Side-chain swaps in a minibinder modelled against guanine deaminase

The helical site on this Pseudomonadota guanine deaminase posed a mixed chemical problem. Alanines and larger aliphatic residues lay among acids, lysines and other polar groups, so an 80-residue minibinder had to cover nonpolar surface while accommodating nearby charges. All structures were predictions, and the effect of each swap was judged by computation, not measured.

Target sequence: MKIYNNQVIERLLSVMEDHIIPLTQQGIKLGNKIFGAAILKKADLSLVIAETNNEIENPLWHGEIHTLKKFYELPKNLRLPPEDCIFFSTHEPCSLCLSAITWAGYDNFYYFFRYEETQDEFGIPHDLNILAEVFQCKNGEYVARNKYWNSYYLLDLISQCESPLKEHFLAKVATLREIYAALSAIYQHNKKDNDIPLS

Starting binder: QKGLSSEEREEMEKAMVKMMEDALDRMTEMRAESRKESGSSPDPDDPPSDRPSRARRRAQRELREALKAARKLRKALKKQ

Co-folded model of the target and the binder:
């Protein structure tokens, strides 16, 4: 039903601004990157957990991995099966995180920024480079619909919305783009002092 | 647009970063205050007159101006 898809879009945009961005604002002060993630319940779209990357502590703690780590540290009664959850990443998951989402059993993920934006807007080219060099997956073209999960690009979903809801979402997108541009500029200044191998 | 010393470039970058940090902090603060008002007192006379909406728009404009200034600086430094 289109109503549910519109509710998912609205909720994910709100989670970015209300829960992920504040965490990322603190993390970039330490030299952490701008990437974050969240896990929501499918049934009512309530937030289970949101996190930002912590690559300063461990270069494997990408936003997605750090979120999964914290999810499994929750008391067992607060954890849902992955098939009852939505997985959200602020930026298209790299090869490490695609595999982690798969192994963790999620049947979906949504993302806001594509690999090309991470490279061209945010100056972090590693996702595309690793996919091409290590996995021979050119242009970041992994199989987006497969037997494990379906991936969803939020702006593609927004482009399918009807007016005036589409314009409402695009205004939120524009604000989020400005926020991430500023987060990125701060990170690029601070990264010269971090020890992240692929900063 | 004259060549800047390495010390002058560093100071300008620090100033740009501080402007962006300040604007982001204000936007986050305004967002959190707006959420508290909605959650604890759902008020159907939203938009509340001018104060939260005006403050939020001001913070957004400040962020936009800081981003413009930062882009100009990076462009100028790249040409050196």
């Amino acid at each position: 039903m289109k109503i549910y898809n519109n509710q998912v879009i609205e909720r994910l945009l709100s989670v970015m601004e209300d829960h992920i961005i504040p965490l990322t604002q603190q993390g970039i002060k330490l030299g952490n990157k701008i990437f974050g993630a969240a896990i929501l319940k499918k049934a009512d779209l309530s937030l289970v957990i949101a996190e930002t990357n912590n690559e300063i502590e461990n270069p494997l703690w990408h936003g997605e991995i750090h979120t999964l780590k914290k999810f499994y540290e929750l008391p067992k009664n607060l954890r849902l099966p992955p098939e009852d959850c939505i997985f959200f990443s602020t930026h298209e998951p790299c090869s490490l995180c695609l595999s982690a989402i798969t192994w963790a059993g999620y049947d979906n993920f949504y993302y806001f920024f594509r690999y090309e934006e991470t490279q061209d807007e945010f100056g972090i080219p590693h996702d595309l480079n690793i996919l091409a060099e290590v996995f021979q997956c050119k242009n970041g073209e992994y199989v987006a619909r497969n037997k494990y999960w379906n991936s969803y690009y939020l702006l593609d979903l927004i482009s399918q919305c009807e007016s005036p809801l589409k314009e409402h979402f695009l205004a939120k997108v524009a604000t989020l783009r400005e926020i991430y541009a500023a987060l990125s500029a701060i990170y690029q200044h601070n990264k010269k002092d971090n020890d992240i191998p692929l900063s | 647009q004259k060549g800047l010393s390495s010390e002058e470039r560093e100071e300008m970058e620090k100033a740009m970063v501080k402007m962006m940090e300040d604007a982001l902090d204000r936007m986050t603060e305004m967002r959190a205050e707006s959420r508290k008002e909605s959650g604890s007192s759902p008020d159907p006379d939203d938009p509340p007159s001018d104060r939260p909406s005006r403050a939020r728009r001001r913070a957004q404009r400040e962020l936009r101006e800081a981003l413009k200034a930062a882009r100009k600086l990076r462009k100028a430094l790249k040409k050196q």

The starting design, the first running best, used two helices. Binder Val17, Met20, Leu24 and Met27 on the first and Leu63 and Leu67 on the second covered the target between Glu178 and His189. Binder Arg31 and Arg64 formed salt bridges with target acids.

Trial 1 introduced E13A/M20E/L24K, and predicted affinity was much lower, with no reliable binding pose. Binder Met20 and Leu24 had together covered target Ile179, Ala182, Leu183, Ala185 and Ile186, whereas Glu13 only grazed target His189. Placing charges against that nonpolar patch was the likely cost.

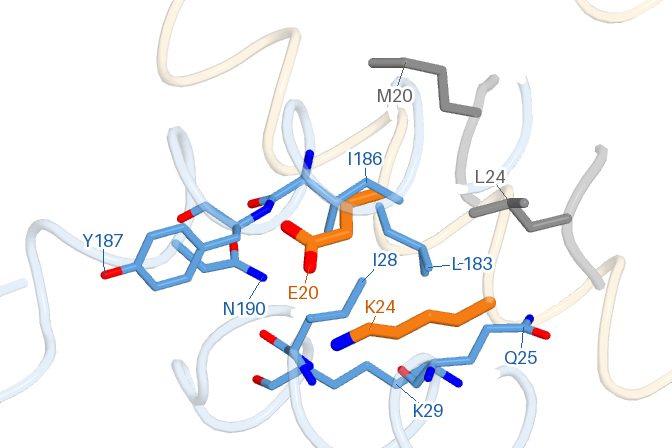
L24K and M20E overlaid on the earlier pose near target Leu183 and Ile186, with old side chains gray, new ones orange and target residues blue. Here and below, any dashes link polar atoms that lie close in one sampled model; the text counts only contacts that most of the models share.

In trial 2, M20A/T28I/R35L was predicted to boost binding and became the running best. Binder Ile28 gave up threonine's hydrogen bond to target Gln25 but rested against Ile21, Pro22 and Gln25, plausibly a better match for their hydrocarbon portions. Binder Ala20 retained only target Ile186, and Leu35 stayed against target Asp18. The pose shifted, bringing binder Glu21 to target Gln25, Lys29 and Asn190, so no single swap could be credited.

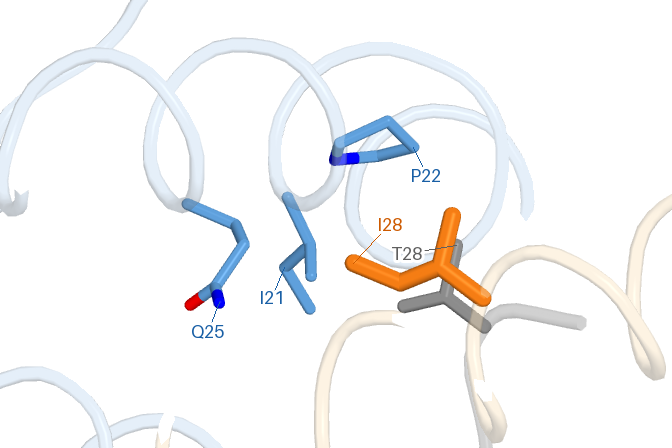
T28I beside target Ile21, Pro22 and Gln25.

With V17I/E21V/D50R in trial 3, the modelled interface deteriorated sharply and no dependable pose emerged. Binder Val17 had touched target His189, while loop residue Asp50 had no lasting partner. Binder Glu21 had lain against target Lys29 and Ile186 and hydrogen-bonded to Asn190, a polar role that valine's short hydrocarbon side chain could not fill.

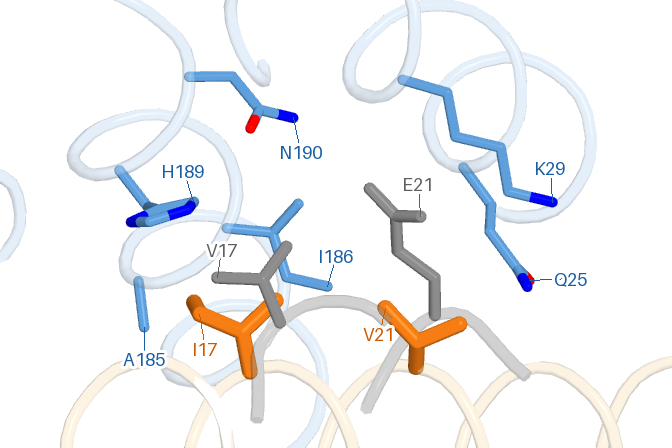
E21V and V17I near target Lys29, Ile186, His189 and Asn190.

Trial 4, L24I/L63A/L73Y, was computed to be strongly unfavorable. Binder Ile24 kept leucine's contacts with target Gln25 and Ala182 and added Leu183. On the second helix, however, Ala63 lost target Thr175 and Ile179, and Tyr73 lost Ala185 and Ile186. This reduced nonpolar cover probably mattered, as may the accompanying loss of several binder Glu21 contacts.

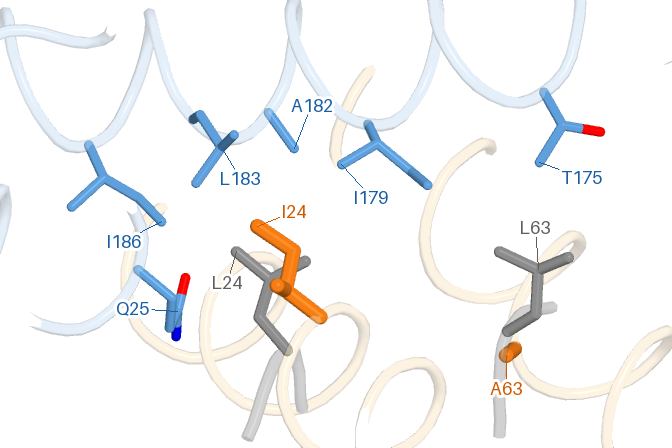
L24I and L63A with target Thr175, Ile179, Ala182 and Leu183.

Predicted binding was far weaker for V17Y/L63T/L77I in trial 5, which gave no trustworthy pose. The replaced binder residues had touched target His189 (from Val17), Thr175 and Ile179 (from Leu63) and Ala185 (from Leu77). Tyrosine may have been too bulky for its place, and threonine too short and polar to cover target Ile179.

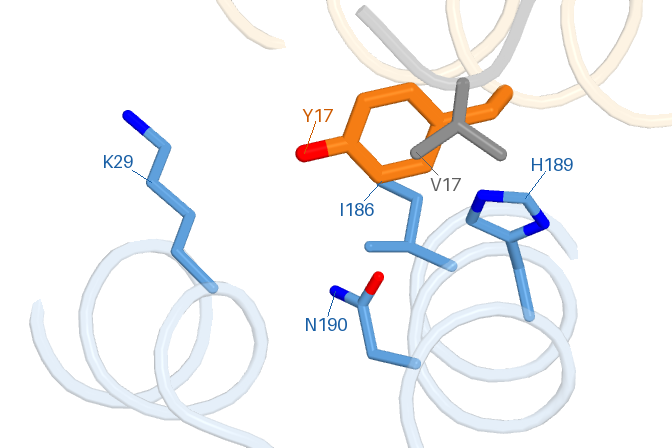
V17Y near target Ile186, His189 and Asn190.

In trial 6, L67R/R74Y/L77T was predicted to diminish binding greatly. Binder residue 67 left target Glu178 and Ile179, its arginine instead touching Ala181 and forming a salt bridge with Glu121 in a shifted pose. Binder Tyr74 and Thr77 both lost hold of target Ala185. The new ion pair apparently did not repay the lost packing.

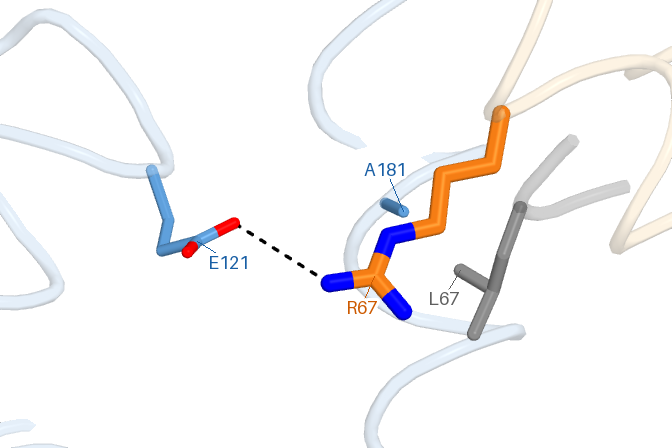
L67R with target Glu121 and Ala181, the old binder superimposed on the new pose.

E21L/L35H/L73N, in trial 7, left predicted affinity much lower. Binder Leu21 preserved the contacts with target Lys29 and Ile186 and the backbone hydrogen bond to Gln25, but not the bond to Asn190. Binder His35 gained a hydrogen bond to target Asp18, while Asn73 fell away from target Ala185 and Ile186 and the pose moved. The losses at 21 and 73 were both plausible causes.

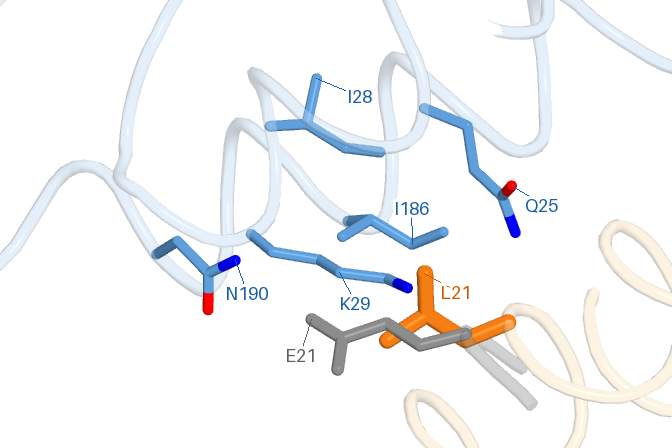
E21L beside target Gln25, Lys29, Ile186 and Asn190.

Trial 8 combined V17F/L24A/L67V, and the modelled interface deteriorated so far that no credible pose remained. Binder Leu24 had met target Gln25 and Ala182, and Leu67 target Glu178 and Ile179, so both swaps removed carbon from contact positions. Phenylalanine, like tyrosine before it, may have crowded target His189.

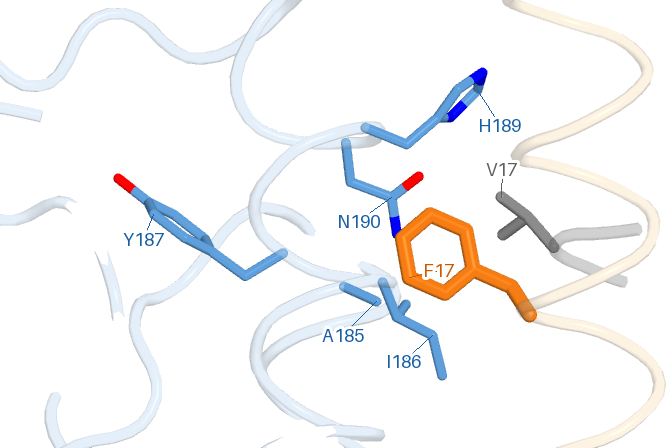
V17F placed on the earlier pose, near target Ile186, His189 and Asn190.

For S6K/G39E/R57K in trial 9, predicted binding was again far weaker, without a reliable pose. None of these binder positions had been in steady touch with the target, so the contacts offered no explanation.

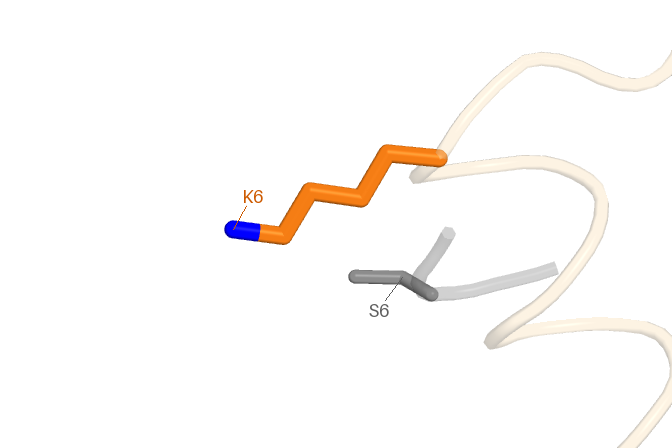
S6K placed on the earlier pose, with no target residue close enough to draw.

Trial 10 made E13Y/A20D/L73I, which was computed to be highly unfavorable and yielded no convincing pose. Tyrosine removed the charge that had paired binder Glu13 with target Lys192, and isoleucine reshaped a side chain lying on target Ala185 and Ile186. Binder Asp20 put an acid where alanine had faced target Ile186, probably as poor a match as the glutamate of trial 1.

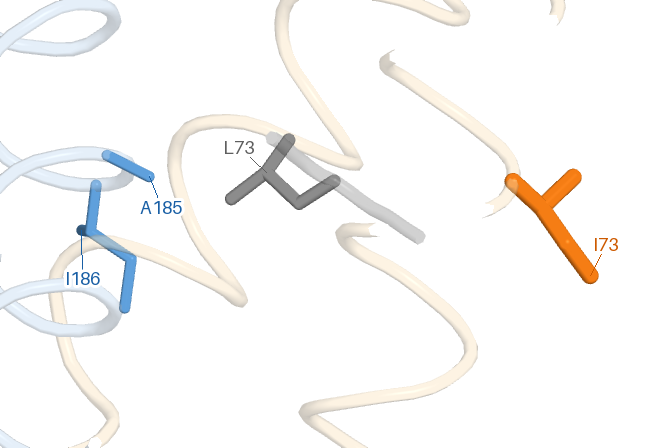
L73I overlaid on the earlier pose, beside target Ala185 and Ile186.

In trial 11, V17I/L63M/L67V gave higher predicted affinity and became the running best. Binder Ile17 reached target Ala185 and Ile186 as well as His189. Flexible Met63 lay across target Glu178, Ile179 and Ala182, and compact Val67 settled on Ala181 and Ala182. As the pose shifted, binder Leu24 met target Ile179 and Leu183 and binder Arg56 paired with target Glu17, although binder Ala20 and Glu21 lost contacts. Better nonpolar fit was the likely benefit. V17I and L67V had each appeared in a losing trial, so their value may have depended on the accompanying swaps.

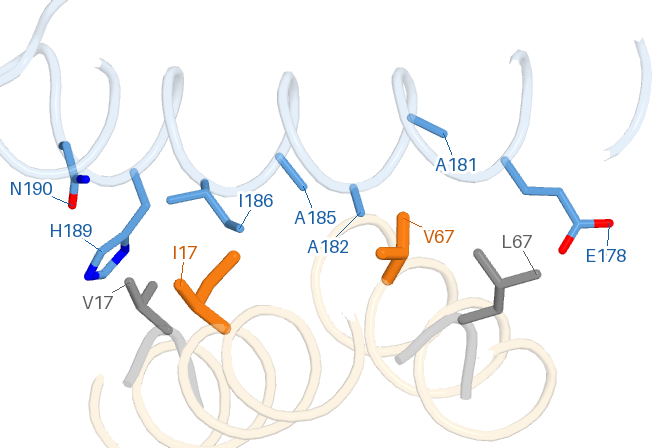
V17I and L67V along target Ala181, Ala182, Ala185, Ile186 and His189.

A15Q/K36A/D50R, in trial 12, left predicted binding essentially unchanged and was not retained. These binder positions had no lasting target partners before or after. That D50R was tolerated here suggested it had not driven the loss in trial 3.

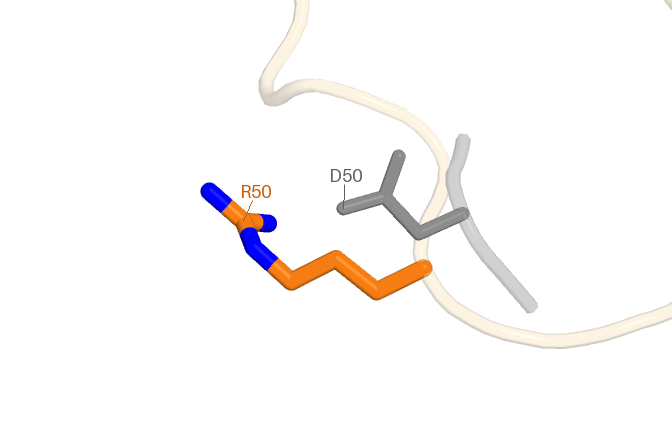
D50R, with no target residue near enough to be shown.

Trial 13, E21V/R56G/R74W, was predicted to diminish binding severely, leaving no dependable pose. Binder Glu21 had rested on target Ile186, and Arg56 had formed the salt bridge to target Glu17. Glycine removed that bridge and may have loosened the helix. Tryptophan eliminated the like-charge pairing of binder Arg74 with target Lys192, but any relief was evidently outweighed.

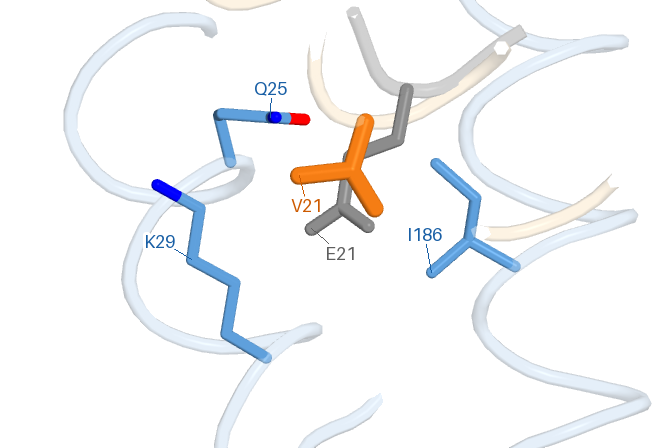
E21V near target Gln25, Lys29 and Ile186.

With M30V/P47N/Q80F in trial 14, predicted affinity stayed about level, and the running best was kept. All three binder positions remained without steady target contact. Binder Leu24 slipped from target Ile179 and binder Arg31 stopped lying against target Glu17, at little apparent cost.

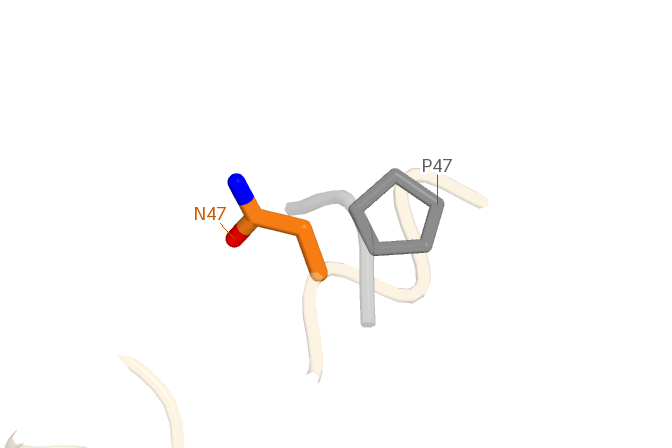
P47N, with no target residue within drawing range.

Trial 15 introduced S5T/E21V/S34L, and predicted binding was far weaker, with no credible pose. Of the replaced binder residues, only Glu21 had consistently touched the target, at Ile186. Every variant carrying E21V had lost its pose, which implicated valine, a β-branched residue poorly suited to helices. Trial 9 cautioned, however, that noncontacting swaps could also do this.

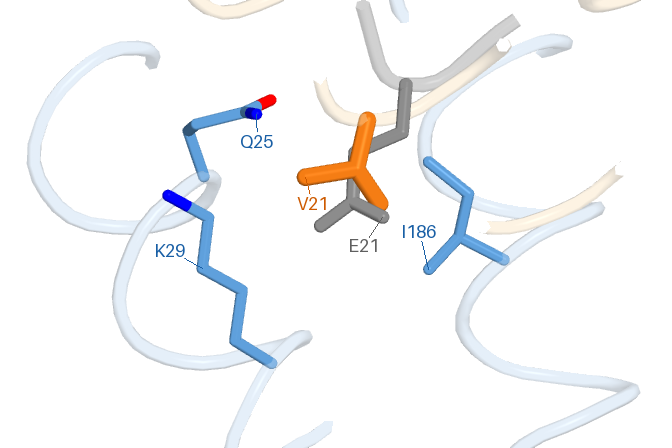
E21V with neighboring target Gln25, Lys29 and Ile186.

In trial 16, E21Y/R31K/M63E was computed to be unfavorable and was not adopted. Binder Tyr21 spread over target Gln25, Ile28, Lys29 and Ile186 and hydrogen-bonded to Gln25, while binder Lys31 formed its salt bridge with target Glu17 instead of Asp18. Binder Glu63 abandoned methionine's contacts, touched target Thr175 and approached the like-charged target Glu17, which lost its bridge to binder Arg56 in the shifted pose. Repulsion and lost nonpolar cover probably outweighed the tyrosine's added contacts.

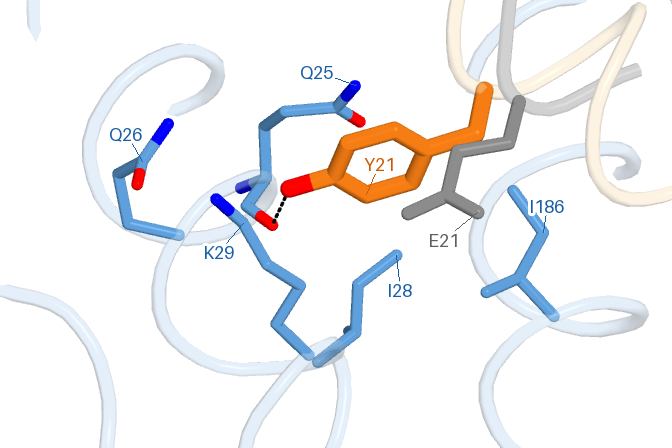
E21Y beside target Gln25, Ile28, Lys29 and Ile186.

The best design overall came from trial 11 and carried V17I/M20A/T28I/R35L/L63M/L67V. Its interface was confidently modelled, and its predicted affinity was much higher than that of the starting design.

Final binder: QKGLSSEEREEMEKAMIKMAEDALDRMIEMRAESLKESGSSPDPDDPPSDRPSRARRRAQREMREAVKAARKLRKALKKQ

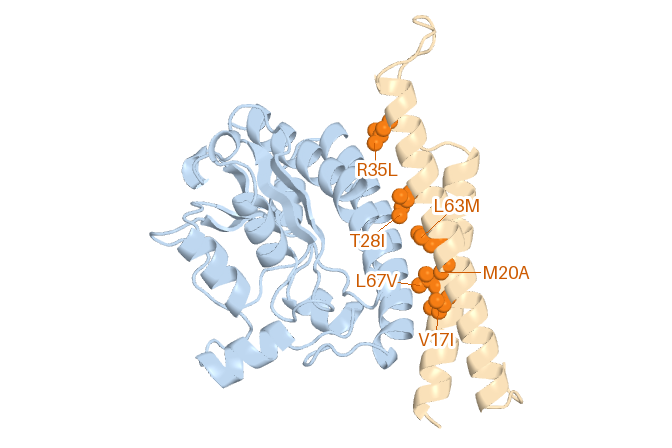
The whole final complex, with the target pale blue, the binder pale orange and side chains differing from the start as orange spheres.

The predictions favored aliphatic cover of the target helix from Ile179 to Ile186, supplied by binder Ile17, Leu24, Met27, Met63 and Val67. Position 63 appeared to need a long nonpolar side chain, whereas valine could suffice at 67, opposite the target alanines. Binder Ile28 covered a second patch at target Ile21 and Pro22, with binder Leu35 against target Asp18. Around these contacts, binder Arg31, Arg56 and Arg64 paired with target Asp18, Glu17 and Glu178, binder Gln60 hydrogen-bonded to target Glu178, and binder Asp25 engaged target Gln25 and Lys29. Glutamate was best retained at binder position 21, beside target Ile186.

Because swaps always came in groups, the warnings were inferences too. The predictions disfavored designs with aromatic rings at binder position 17, acids at 20, valine at 21, replacements for Leu24, short or acidic residues at 63, or arginine at 67.